Side chains at the interface of a nanobody and a CPCC domain protein

The target is a bacterial cysteine-rich CPCC domain-containing protein: MTLPLRCPCCGYKTLVERAGDEICPVCFWEDDGQDDADADEVWGGPNGNLSLSQARANYRAFGASSERRKPFVRPPIPEELL

The starting binder is a nanobody of 124 residues: ELQLVESGGGLVQAGGSLTVSCAASGRPISTFISGWSRQAPGKERELVAGITRSGFTFYADSVKGRFTISRDNAKNTLYLQMNSLKPEDTAMYYCAADRDIPLSRRRRKVYLYWGQGTQVTVSG

The target site mixes acidic residues, including D21, E22, E30 and E41, with nonpolar surfaces at I23, P25, F28 and F72 and a loop running from W43 to P46. The starting binder's CDR2 lies across target E22 and the I23 patch, while its CDR3 reaches D21, E41 and the W43 loop. Numbering is sequential along each chain, with no antibody scheme. All structures here are computed rather than measured, so read every effect on binding as a prediction.

The starting binder is the first working design. What happens when its CDR3 takes D100R, R106H and R108S together?

Result: Predicted binding is greatly reduced. Originally, binder D100 hydrogen-bonds through its backbone to target D21, R106 forms a salt bridge with target E41, and R108 rests against target D32 and W43. The variant cannot be placed reliably, and no single substitution can be blamed.

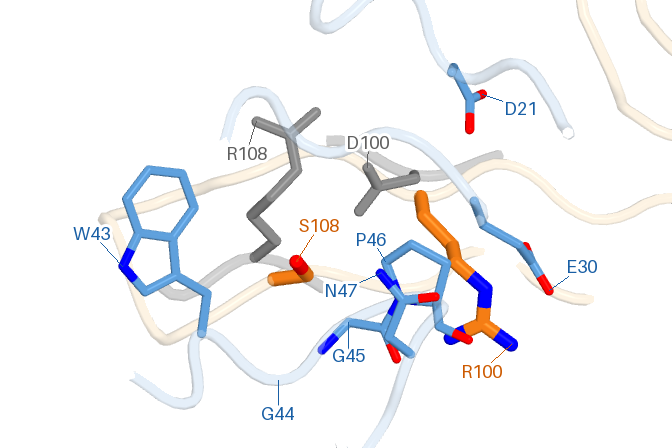
D100R and R108S laid onto the earlier pose near target D21, E30 and W43 to N47, with old side chains gray, new ones orange and target residues blue. Each close-up shows one of several predicted models, with close polar atoms joined by dashes; the text counts only contacts that most of the models share.

What does I33V in CDR1 do to the starting design?

Result: It sharply reduces predicted binding. Binder I33 sits against target D21 and I23. Valine is one carbon smaller and may loosen that fit in this design, but there is no dependable pose to check.

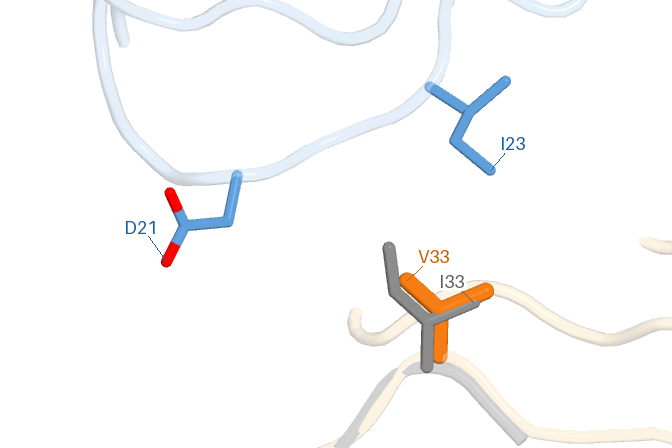
I33V beside target D21 and I23.

How does R108S fare alone?

Result: Predicted binding is reduced, and the starting design stays. Binder R108 contacts target D32 and W43 and pairs backbone to backbone with W43. Serine offers less surface, though its own contacts are uncertain.

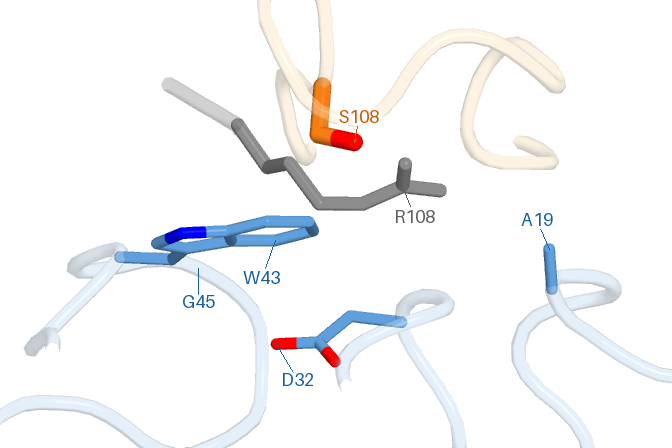
R108S with target A19, D32, W43 and G45.

What follows from D98R, D100R and K109G in CDR3?

Result: Predicted binding is improved, and this becomes the working design. Both binder aspartates sat near the like charge of target D21. Now R98 forms a salt bridge with target E30, while R100 forms one with D21 and hydrogen-bonds to the backbone of target A19. Position 109 only grazes target G45, before and after. Trading repulsion for attraction probably explains the gain, although the substitutions are not tested separately.

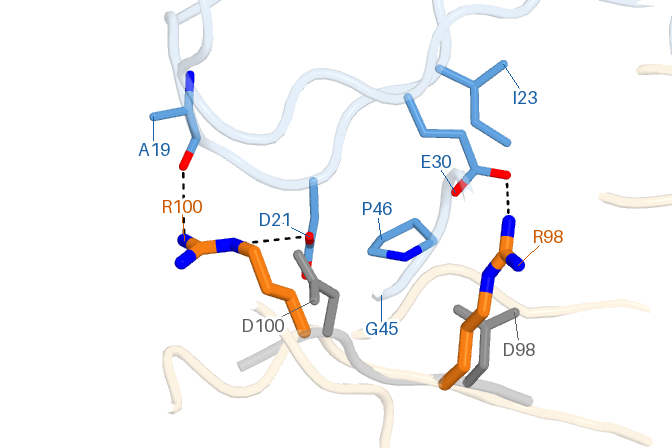
D98R and D100R among target A19, D21, I23, E30, G45 and P46.

With those changes in place, what is the effect of R107H in CDR3?

Result: The substitution reduces predicted binding. Binder R107 brushes target W43, whereas histidine makes no lasting contact, and binder V110 loses its packing against target G45. The cost may come indirectly, through the shape of the loop.

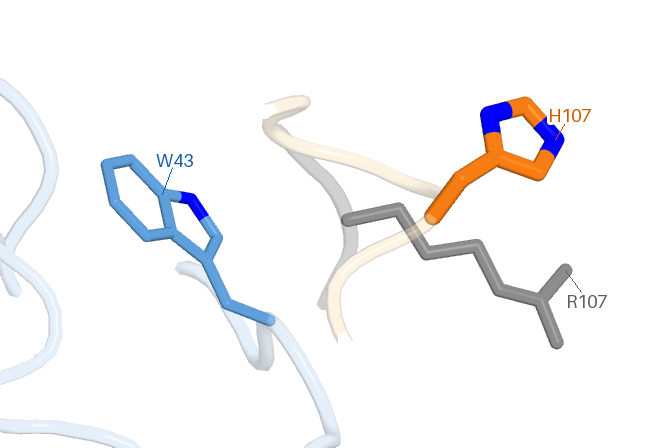
R107H near target W43.

How does CDR2 respond to T52A, R53F and Y59W?

Result: Predicted binding is essentially unchanged, so the working design is kept. Alanine gives up the hydrogen bond from binder T52 to target E22. F53 replaces salt bridges to target E17 and E22 with packing against D21 and E22 and a backbone hydrogen bond to E22. Position 59 stays peripheral. Elsewhere, binder R100 loses its salt bridge while F56 and A60 gain packing, so gains may offset losses.

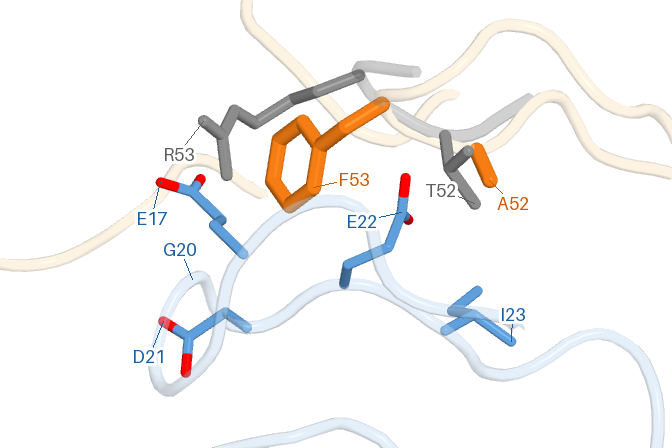
T52A and R53F with target E17 and G20 to I23.

What if G109S adds a small side chain to CDR3?

Result: Predicted binding is reduced. Serine loses glycine's light touch on target G45. Binder R108 also loses hydrogen bonds to the backbones of target D32 and W43, and R100 its salt bridge to D21. Glycine may permit a loop shape that positions these neighbors.

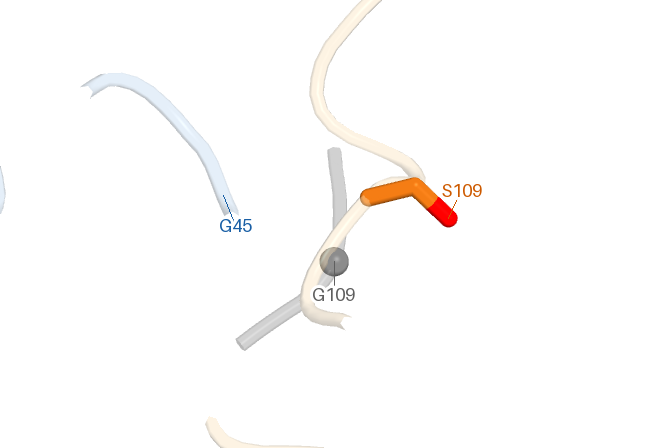
G109S next to target G45.

What comes of R98F in CDR3?

Result: The design shows greatly reduced predicted binding and no trustworthy pose. Phenylalanine cannot reproduce the salt bridge from binder R98 to target E30, and an uncharged ring probably suits this acidic spot poorly.

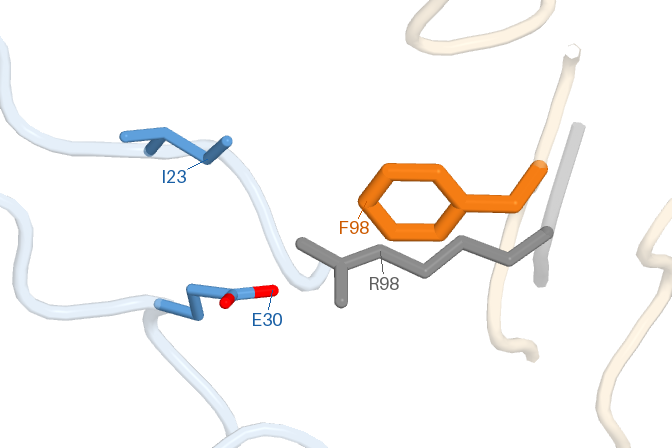
R98F with target I23 and E30.

How does F56T in CDR2 compare with the working design?

Result: Predicted binding is about unchanged, and the substitution is not kept. Threonine still lies against target P25, suggesting that the ring is dispensable. Binder A60, D61 and K64 gain contacts along target P71 to V73, while others lapse, including that of binder F58 with target F72.

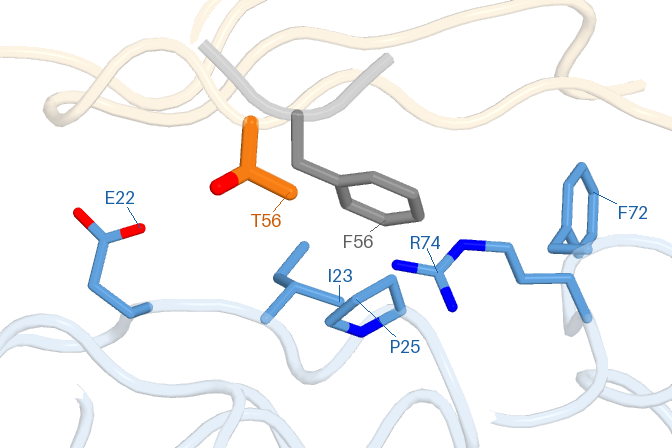
F56T among target E22, I23, P25, F72 and R74.

What happens when S54I in CDR2 joins R106E and V110W in CDR3?

Result: Together they reduce predicted binding. Binder I54 touches target V16 and E22 but lacks serine's hydrogen bond to E22. E106 loses arginine's contacts with target E41 and W43, plausibly because E41 repels it. W110 covers target G45 and P46, as valine did. Either lost polar contact could contribute.

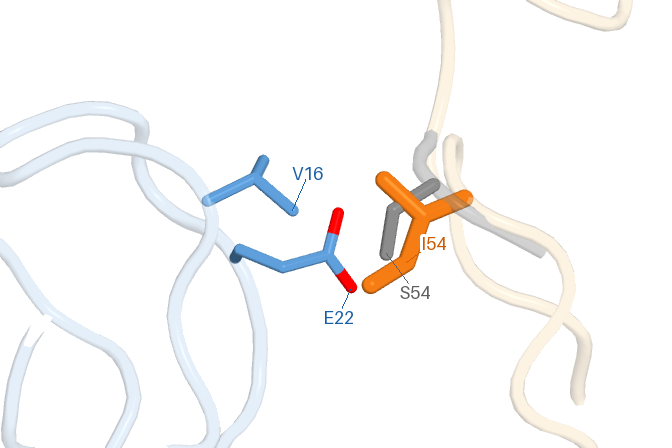
S54I beside target V16 and E22.

What does R105W do in CDR3?

Result: Predicted binding is strongly reduced. Binder R105 only skims target W43, and the variant has no reliable placement, so the contacts do not explain the loss.

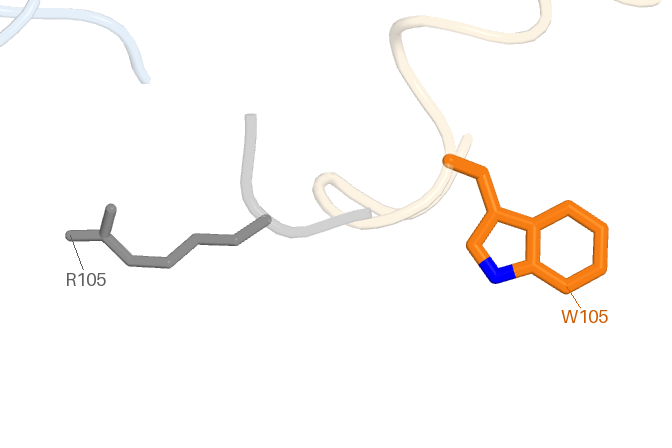
R105W laid onto the earlier pose, with no target residue close enough to draw.

How does a design with S54R, R98T and R100G fare?

Result: Its predicted binding is greatly reduced, and its pose is uncertain. It removes the binder serine that hydrogen-bonds to target E22 and the arginines that pair with target E30 and D21. Lost charge pairing is a likely cause, but the effects cannot be separated.

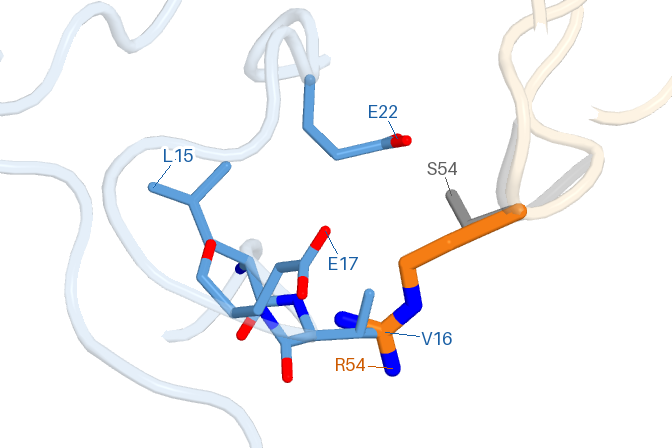
S54R laid onto the earlier pose near target L15, V16, E17 and E22.

What is the effect of F58L in CDR2?

Result: Predicted binding is sharply reduced. Binder F58 nestles among target I23, F28 and F72. The leucine variant yields no dependable pose, which suggests that this patch needs the size or flat face of a ring as well as nonpolar character.

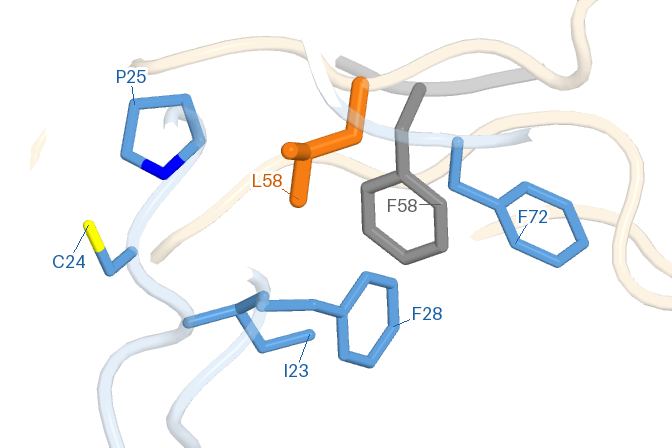
F58L with target I23, C24, P25, F28 and F72.

What about R106I in CDR3?

Result: This reduces predicted binding. Isoleucine loses the salt bridge to target E41 and scarcely reaches W43, and binder R108 loses its backbone pairing with target W43 and G45. Binder R105 picks up contacts with target D38 and W43, apparently too little to compensate.

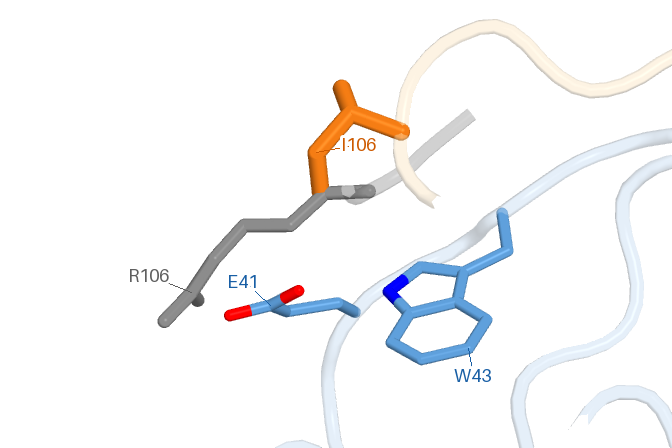
R106I beside target E41 and W43.

What does R108S do in the present working design?

Result: Predicted binding is improved, and S108 is carried forward. Serine gives up arginine's packing against target W43 and its hydrogen bond to D32, but keeps the backbone pairing with W43 and G45. The same substitution hurt the starting design, so its effect depends on the changes at 98, 100 and 109. Perhaps the more positive loop no longer benefits from this arginine.

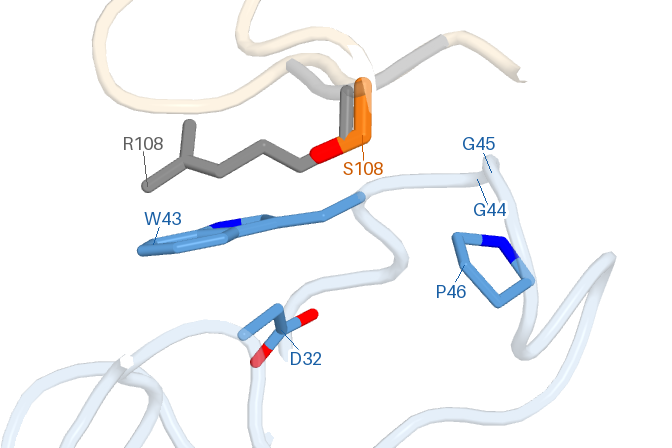
R108S with target D32 and W43 to P46.

How does I33V fare on this background?

Result: It improves predicted binding and joins the working design. Both residues contact target I23, so the contacts do not explain the gain. Its large cost in the starting design suggests that the preferred size here depends on CDR3.

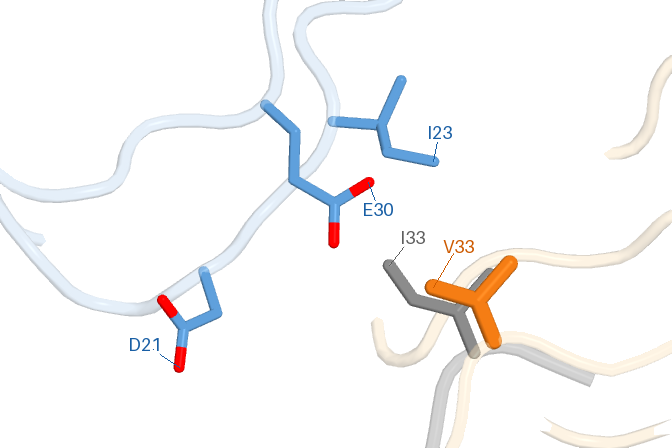
I33V near target D21, I23 and E30.

What follows from Y59F in CDR2 with R100N and R105K in CDR3?

Result: Predicted binding is greatly reduced. Binder N100 makes a hydrogen bond to target D21 in place of a salt bridge and no longer reaches D32. K105 loses a glancing contact with target W43, while position 59 stays marginal. The lost charge at 100 may matter, but that salt bridge has lapsed before without net cost, and position 105 is itself sensitive.

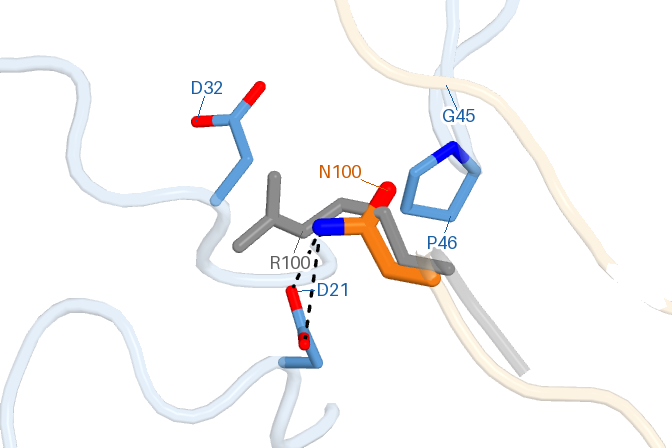
R100N with target D21, D32, G45 and P46.

What happens with R98K, S108G and G109E in CDR3?

Result: The combination strongly reduces predicted binding. Binder K98 retains the salt bridge to target E30. G108 keeps its backbone bond to target G45 but loses that to W43, and E109 makes no stable contact. A disturbed loop or added negative charge could be responsible, though no substitution is isolated.

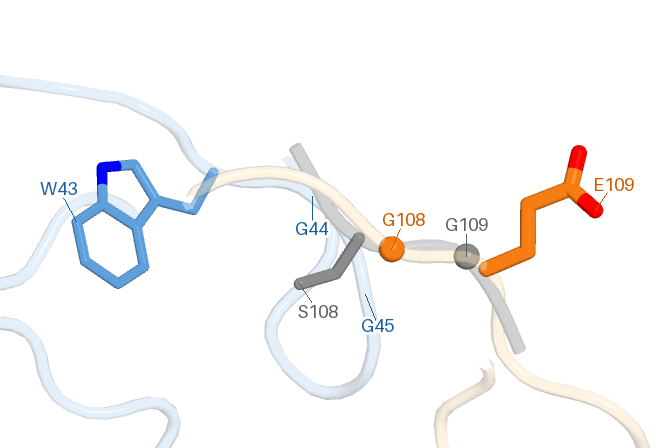
S108G and G109E beside target W43, G44 and G45.

The best design overall carries I33V, D98R, D100R, R108S and K109G. Its predicted binding is greatly improved over the start, and its interface is modeled with confidence. Its sequence is: ELQLVESGGGLVQAGGSLTVSCAASGRPISTFVSGWSRQAPGKERELVAGITRSGFTFYADSVKGRFTISRDNAKNTLYLQMNSLKPEDTAMYYCAARRRIPLSRRRSGVYLYWGQGTQVTVSG

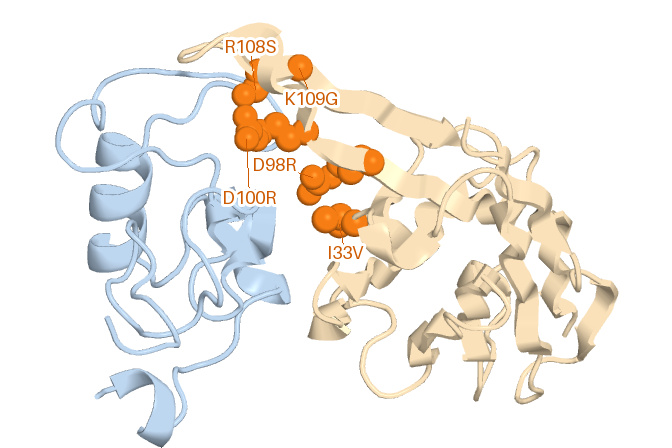
The final complex, with the target pale blue, the binder pale orange and side chains that differ from the start as orange spheres.

The predictions favor a binder that meets this target's acids with positive charge: R98 for target E30, R100 for D21 and R106 for E41. They also favor an aromatic F58 against target F28 and F72, and probably a small hydrogen-bonding residue at 54 for target E22. Binder position 56 accepts either phenylalanine or threonine.

Along the target's W43 loop, the predictions favor backbone pairing from binder position 108, with glycine at 109. Serine at 108 and valine at 33, which contacts target I23, help only in designs that already carry the revised CDR3. The changes to avoid are acidic side chains facing the target's acids, loss of the paired arginines or the F58 ring, and casual replacement of binder R105, R107 or G109, which hardly touch the target yet matter to predicted binding.